Target, inosine-5'-monophosphate dehydrogenase from Eubacteriales (possibly a single domain of the enzyme): MKIRDIMHYEVVMLNPEDTVKKALDLMNEKKINGAPVVDKYRKLQGIVVKADIYRFLIEEGHYDTYPISNIMTKSVVTADIDEDIVDAAQKIIENNIEAIPILEDKKVVGLLSMENIIEHFIELNKRR

Starting binder, a 115-residue nanobody: EVQLVESGGGLVQTGDSLRLSCAASGSGVNLKYVAWFRQAPGKQRELVARVQDGVPPLYADFAKVRFTISRDTAKQTVYLQMSSLRPEDTAVYYCAVEQNYRRYWGQGTQVTVSS

Predicted starting complex, target first:
């Protein structure tokens, strides 16, 4: 089973210049915990998760008007759309992360989360 | 809410062509994120082809040369043009649309390719 077979194609993406406020508002509205950060060519620049936003905002002198480029994780574990789901799950576990950006020809086309993988295996076990 | 109805399946011979249609209905249907999947007996569902804003269409290796996904937004319809059909293409074919971060499925249409 490849990532392409289970991933969702409509993905929330952010730009490095988006504000912390915009990112947090969007994540709350869409009920998601993180998003890839991309440039205008869909090239991956980083990943932002809610925990990073909250950690940033707790500190004095940090405001929700800051660009997310100031808080995003730039060293990002990724997977290719043709990779196996078990290998992707292993990357998530081994790197102690909750989600990985999915690439197709060096462009971000999705985000694969531990929740997505779990939902897939739950669906698989409910068949029959 | 989006409702999908596939049509165009049937029994055909090896080497034949077939066009599948997926009629979408509902408020605000945009067809920006559409795909065809298939599931053969005893196998897992697999992607056939996908259209996604901002990237070229994606095709599974078995579909790359022989199948074409397309959309007619005026008719709110997604198509899968299949050519050079083989017995291993026998499956139920499902249309999928993603909108408002939800995925909608059709009920599927059976394609059977005889030797």
């Amino acid at each position: 089973m490849k990532i392409r077979d289970i991933m969702h194609y409509e993905v929330v993406m952010l730009n490095p210049e988006d504000t912390v406020k915009k990112a947090l508002d969007l994540m709350n509205e869409k009920k998601i915990n993180g998003a890839p950060v991309v440039d205008k060519y869909r090239k991956l620049q980083g990943i932002v998760v809610k925990a990073d936003i909250y950690r940033f905002l707790i500190e004095e002198g940090h405001y929700d008007t800051y660009p997310i480029s100031n808080i995003m994780t730039k060293s990002v574990v990724t997977a290719d759309i043709d990779e196996d789901i078990v290998d992707a799950a292993q990357k998530i576990i081994e790197n102690n992360i909750e989600a990985i950006p999915i690439l197709e020809d060096k462009k971000v086309v999705g985000l694969l989360s531990m929740e997505n993988i779990i939902e897939h295996f739950i669906e698989l076990n409910k068949r029959r | 809410e989006v409702q999908l109805v596939e049509s165009g399946g049937g029994l055909v011979q090896t080497g034949d062509s077939l066009r599948l249609s997926c009629a979408a209905s509902g408020s605000g249907v945009n067809l920006k994120y559409v795909a065809w999947f298939r599931q053969a007996p005893g196998k897992q569902r697999e992607l056939v082809a996908r259209v996604q804003d901002g990237v070229p269409p994606l095709y599974a290796d078995f579909a790359k040369v022989r199948f074409t996904i397309s959309r007619d937004t005026a008719k709110q319809t997604v198509y899968l043009q299949m050519s050079s059909l083989r017995p291993e293409d026998t499956a139920v074919y499902y249309c999928a649309v993603e909108q408002n971060y939800r995925r909608y499925w059709g009920q599927g249409t059976q394609v059977t390719v005889s030797s």

The site centres on a target loop that includes M7, H8, Y9, E10 and V12. Around it lie the target's R4, D5, K30 and R127 in helices, E104 and V109 in strands, and R42 in another loop. The nanobody meets this surface with all three CDRs and part of its framework. Numbering runs sequentially along each chain and follows no antibody scheme.

All structures and binding effects here are computed estimates that experiments would have to confirm. Each round makes one substitution in the parent, meaning the best design so far.

## Round 1: Y33M

The binder's Y33, in CDR1, rests against the target's Y9 and E10. If the binder takes on Y33M, its engagement with the target is predicted to improve, and this variant becomes the parent.

M33 stays against Y9 but no longer touches E10. Elsewhere, the binder's R45 loses its salt bridge to target E123, and its Q52 lets go of target V109. A flexible methionine may fit beside Y9 more easily than a rigid ring, but the contacts show only losses and don't explain the gain.

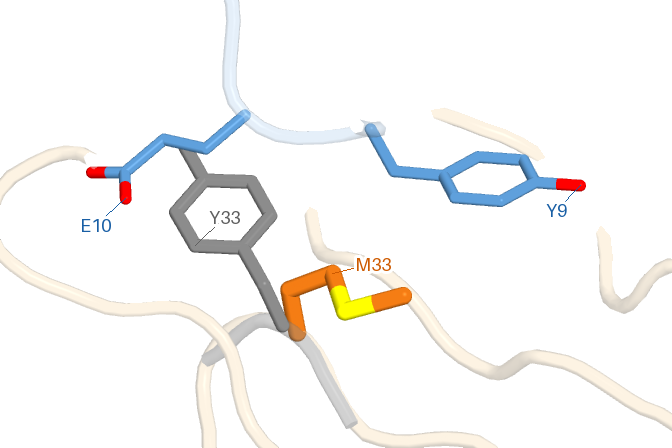
Y33M beside target Y9 and E10, with the old side chain in gray, the new one in orange and target residues in blue. The close-ups each come from a single predicted structure, whose polar contacts are dashed; the text goes by what most predictions agree on, which may be fewer bonds.

## Round 2: Q52S

In CDR2, the binder's Q52 lies against target Y9 and hydrogen bonds to its backbone. Compared with the parent, the binder carrying Q52S shows a large loss of predicted affinity.

No reliable bound arrangement emerges, so there are no new contacts to read. Serine can form hydrogen bonds too, but it is probably too short to reach the same backbone or cover the ring.

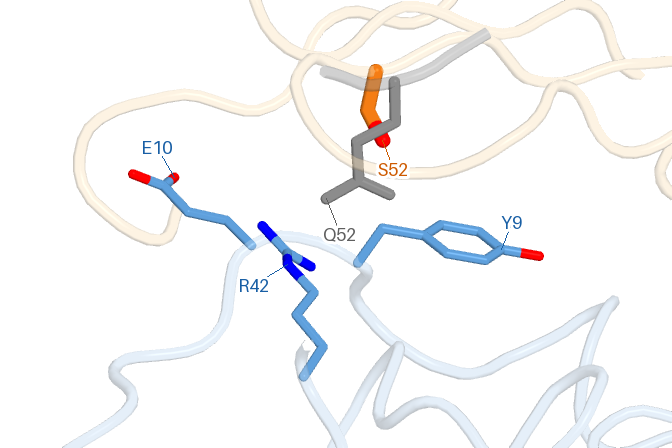
Q52S with target Y9, E10 and R42.

## Round 3: V55A

The binder's V55, also in CDR2, leans on target R42. With V55A, the nanobody is likely a poorer binder than the parent.

A55 only grazes R42. Arginine has a hydrocarbon stem that nonpolar groups can rest on, and removing valine's two methyls presumably gives up that packing.

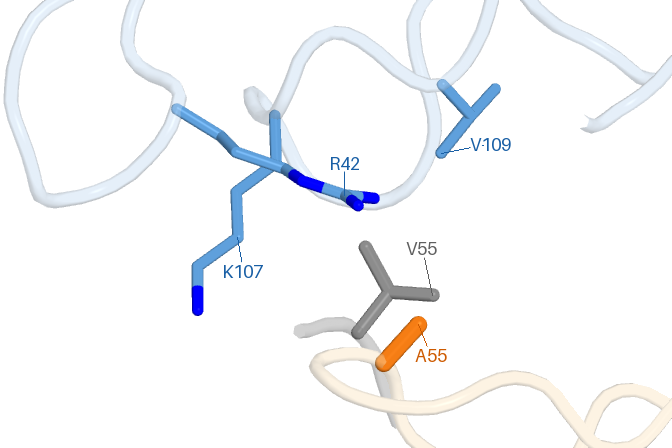
V55A with target R42, K107 and V109.

## Round 4: Q52P

Q52P replaces the binder glutamine that touches target Y9 and bonds to its backbone. Set against the parent for predicted binding, the advantage goes to the parent by a wide margin.

The complex cannot be modelled with confidence. Proline has no side-chain donor or acceptor and may also distort CDR2. Since serine fares badly too, the simplest inference is that this position needs both glutamine's reach and its polar tip.

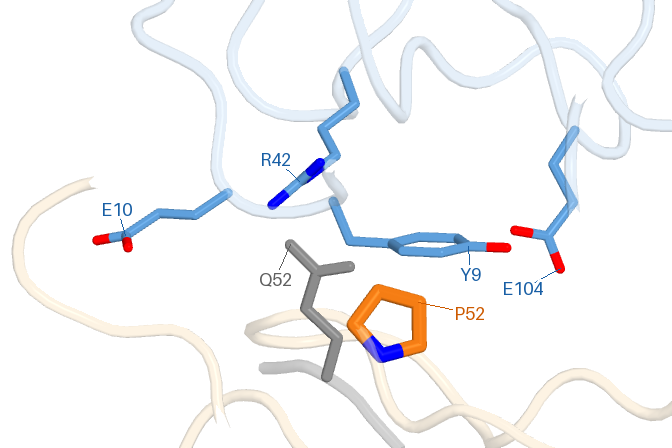
Q52P superimposed on the parent complex, with target Y9, E10, R42 and E104.

## Round 5: R102N

The binder's R102, in CDR3, makes only glancing contact with target E10. If the binder takes on R102N, its engagement with the target will likely stay about the same, so the parent is kept.

N102 is just as marginal to E10, and the salt bridge from binder R45 to target E123 returns without an evident benefit. An arginine near a glutamate can look important, but this one forms no salt bridge and apparently contributes little.

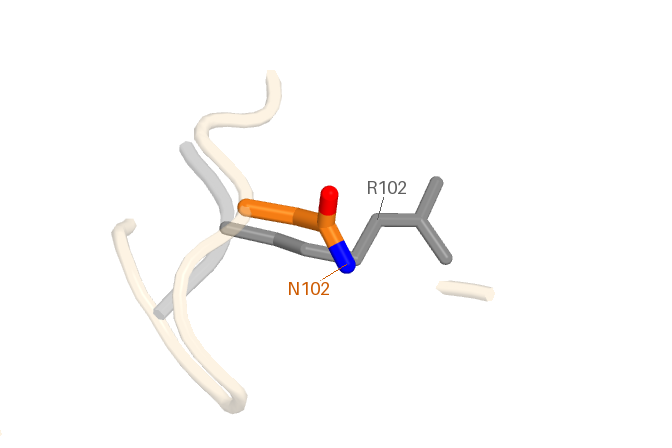
R102N, with no target residue close enough to be drawn.

## Round 6: G54Y

G54 in the binder's CDR2 just brushes target R42 and K107. Relative to the parent, the G54Y variant shows a steep drop in computed affinity.

Its placement on the target becomes uncertain. There may be no room for a ring here, or the loop may need a backbone shape that glycine adopts easily. Either could disturb the neighbouring binder residues D53 and V55, which both contact R42.

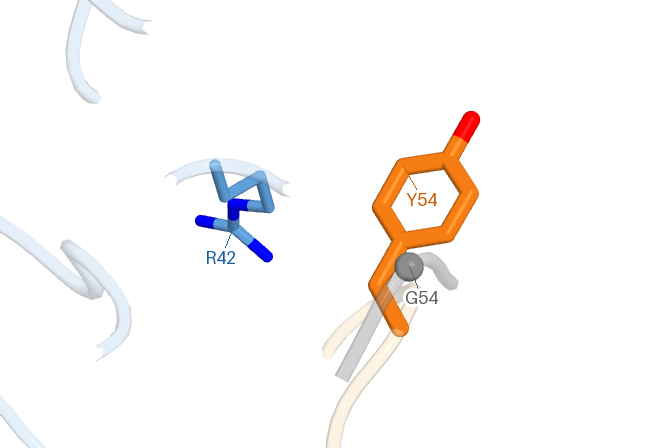
G54Y next to target R42.

## Round 7: L58I

The binder's L58, on the flank of CDR2, sits against target R4 and E104. L58I is expected to make a far poorer binder than the parent.

No dependable model of the complex results. Isoleucine matches leucine in size and hydrophobicity but branches at the beta carbon, right next to the backbone. That suggests a shape requirement, although it is a surprisingly large effect for so small a change.

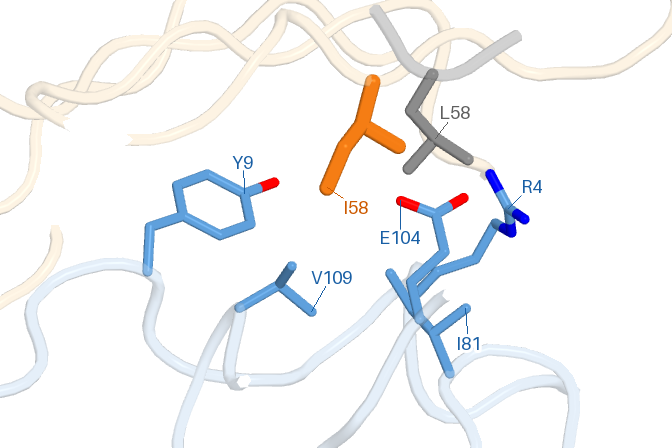
L58I among target R4, Y9, I81, E104 and V109.

## Round 8: R50L

R50 in the binder's CDR2 both packs against target Y9 and forms a salt bridge with target E104. Between R50L and the parent, predicted binding strongly favors the parent.

L50 still touches Y9, but the salt bridge is gone and the nanobody shifts. Its Q52, V55 and P56 pick up target V11, M13 and K40, respectively, while its framework residues F37, Q44 and L47 lose their packing on target D5, M1 and R4. The charge pair probably helps fix the binder's orientation, which hydrophobic contact alone does not do.

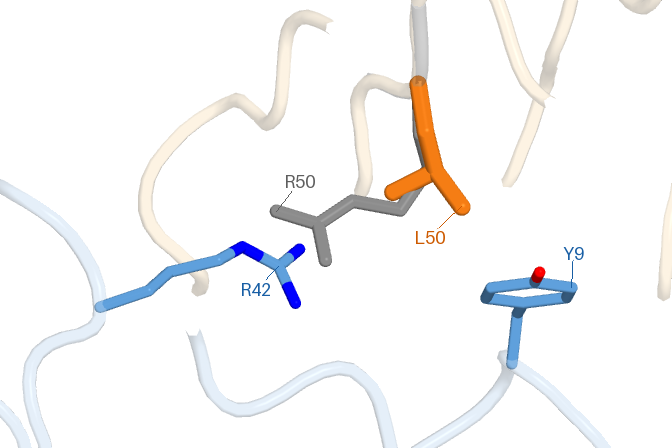
R50L with target Y9 and R42, the two binders superimposed.

## Round 9: E98F

The binder's E98, in CDR3, lies against target H8 and Y9 and hydrogen bonds to the backbone of Y9 and E10. It also sits near the like charge of E10. If the binder takes on E98F, its engagement with the target will likely be severely impaired.

The variant finds no convincing position on the target. Phenylalanine removes the repulsion, but it adds bulk and cannot accept hydrogen bonds from backbone NH groups. Those bonds seem to be worth more than the charge conflict costs.

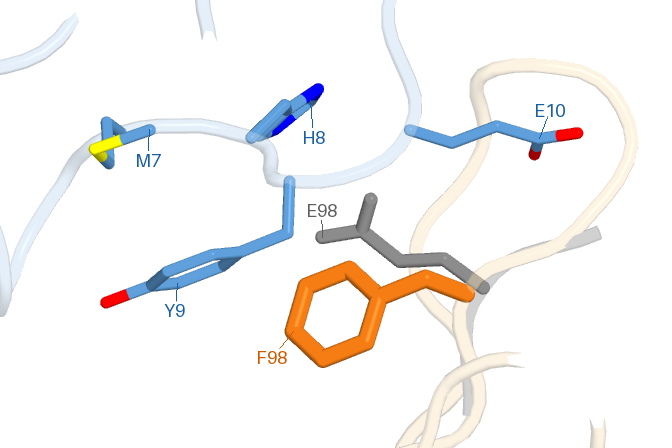
E98F superimposed on the parent complex, with target M7, H8, Y9 and E10.

## Round 10: R103L

Further along CDR3, the binder's R103 hydrogen bonds to the backbone of target M7. Compared with the parent, the binder carrying R103L shows much weaker predicted affinity.

Here too, the bound structure is too uncertain to interpret. Leucine is shorter and cannot donate to a backbone carbonyl, so a tether to the target loop is presumably lost. Unlike its neighbour R102, this arginine has a specific partner.

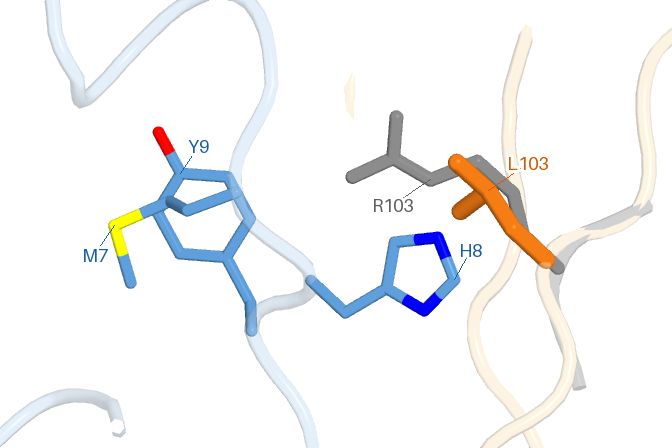
R103L superimposed on the parent complex, with target M7, H8 and Y9.

## Round 11: R50Y

R50Y puts an aromatic ring in place of the binder arginine that touches target Y9 and pairs with target E104. The result is likely a much poorer binder than the parent.

No trustworthy binding mode appears. Tyrosine could in principle stack on Y9 and hydrogen bond to E104, but like leucine it is uncharged. Together, the two variants point to a need for a long, positive side chain here.

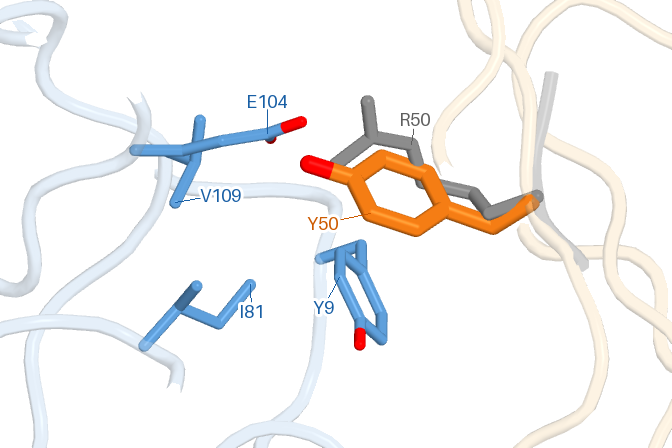
R50Y superimposed on the parent complex, with target Y9, I81, E104 and V109.

## Round 12: Y101L

The binder's Y101, in CDR3, spreads over target E10, V11, V12 and K30, and its backbone hydrogen bonds to E10. In predicted binding, Y101L has the advantage over the parent, so it is carried forward alongside Y33M.

L101 keeps the backbone bond and the packing on E10 and V12, while giving up V11 and K30. A compact aliphatic side chain may suit the nonpolar surface of V12 better, though the contacts alone don't account for the improvement.

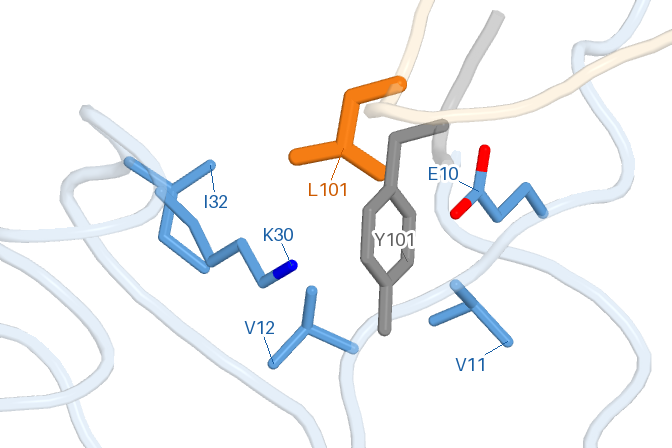
Y101L with target E10, V11, V12, K30 and I32.

## Round 13: N100G

The binder's N100, also in CDR3, uses its backbone to hydrogen bond to target E10. If the binder takes on N100G, its engagement with the target is expected to be preserved, and with no gain the parent stays.

G100 makes the same bond. Because the interaction belongs to the main chain, the asparagine side chain appears dispensable.

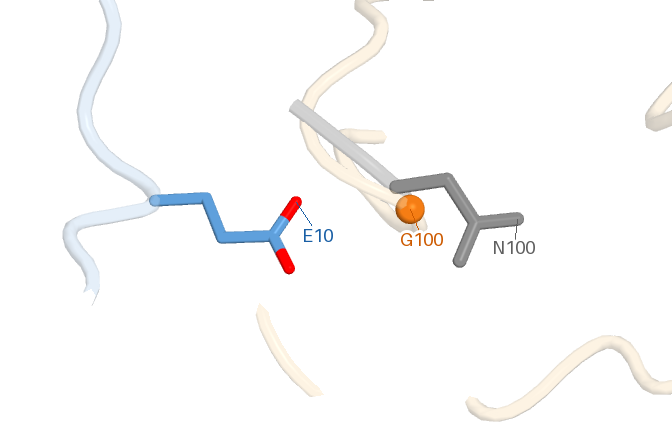
N100G beside target E10.

## Round 14: L101D

The binder's L101 rests on target E10 and V12 and bonds to E10 through its backbone. Against the parent, the L101D variant shows a major loss of modelled affinity.

D101 retains the backbone bond, but the packing disappears and its carboxylate ends up close to that of E10. Lost nonpolar contact and charge repulsion probably both contribute. Shrinking this residue evidently helps only if the replacement still suits the surface.

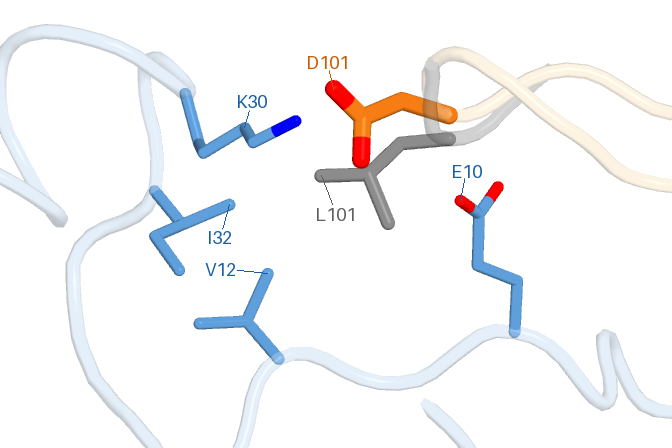
L101D with target E10, V12, K30 and I32.

## Round 15: L58T

In the current parent, the binder's L58 lies against target R4 and Y9. With L58T, the nanobody is likely a poorer binder than the parent.

T58 touches target E104 and hydrogen bonds to it, but leaves R4 and Y9. The new bond apparently does not repay the lost packing. Threonine is beta-branched like isoleucine, which fits a preference for leucine's shape, though the contacts don't explain why the penalty is milder here.

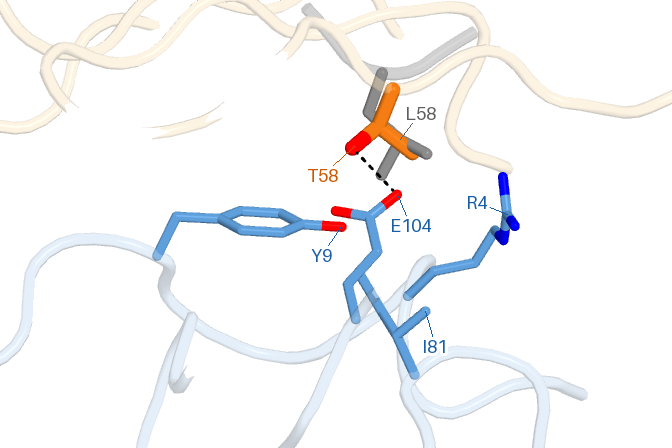
L58T among target R4, Y9, I81 and E104.

## The best design and what the target wants

The best design carries Y33M and Y101L: EVQLVESGGGLVQTGDSLRLSCAASGSGVNLKMVAWFRQAPGKQRELVARVQDGVPPLYADFAKVRFTISRDTAKQTVYLQMSSLRPEDTAVYYCAVEQNLRRYWGQGTQVTVSS

It is predicted to bind better than the starting nanobody, and its modelled interface is of moderate confidence.

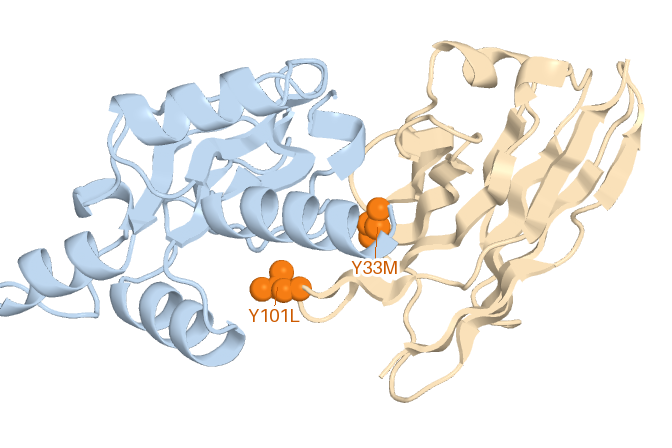
The whole final complex, with the target in pale blue, the binder in pale orange and the side chains that differ from the start as orange spheres.

The predictions favor a binder that surrounds target Y9 and hydrogen bonds to the backbone of its loop. That means keeping long polar side chains on the binder: Q52 for the backbone of Y9, E98 for that of Y9 and E10, and R103 for that of M7. They also favor a positive charge at binder position 50, where arginine lies against Y9 and pairs with target E104.

Around that core, the models prefer medium-sized nonpolar binder residues: M33 against target Y9, L101 on E10 and V12, L58 on R4 and Y9, and V55 on R42. Binder positions 100 and 102 look more forgiving, though each is tested with only one replacement.

The predictions argue against trading the polar anchors for short or hydrophobic residues, placing a bulky ring at binder position 54, using beta-branched residues at 58, trimming 55 to alanine, or putting a negative charge at 101 beside target E10. Both favorable substitutions shed contacts, so fit appears to matter more here than touching as much of the target as possible.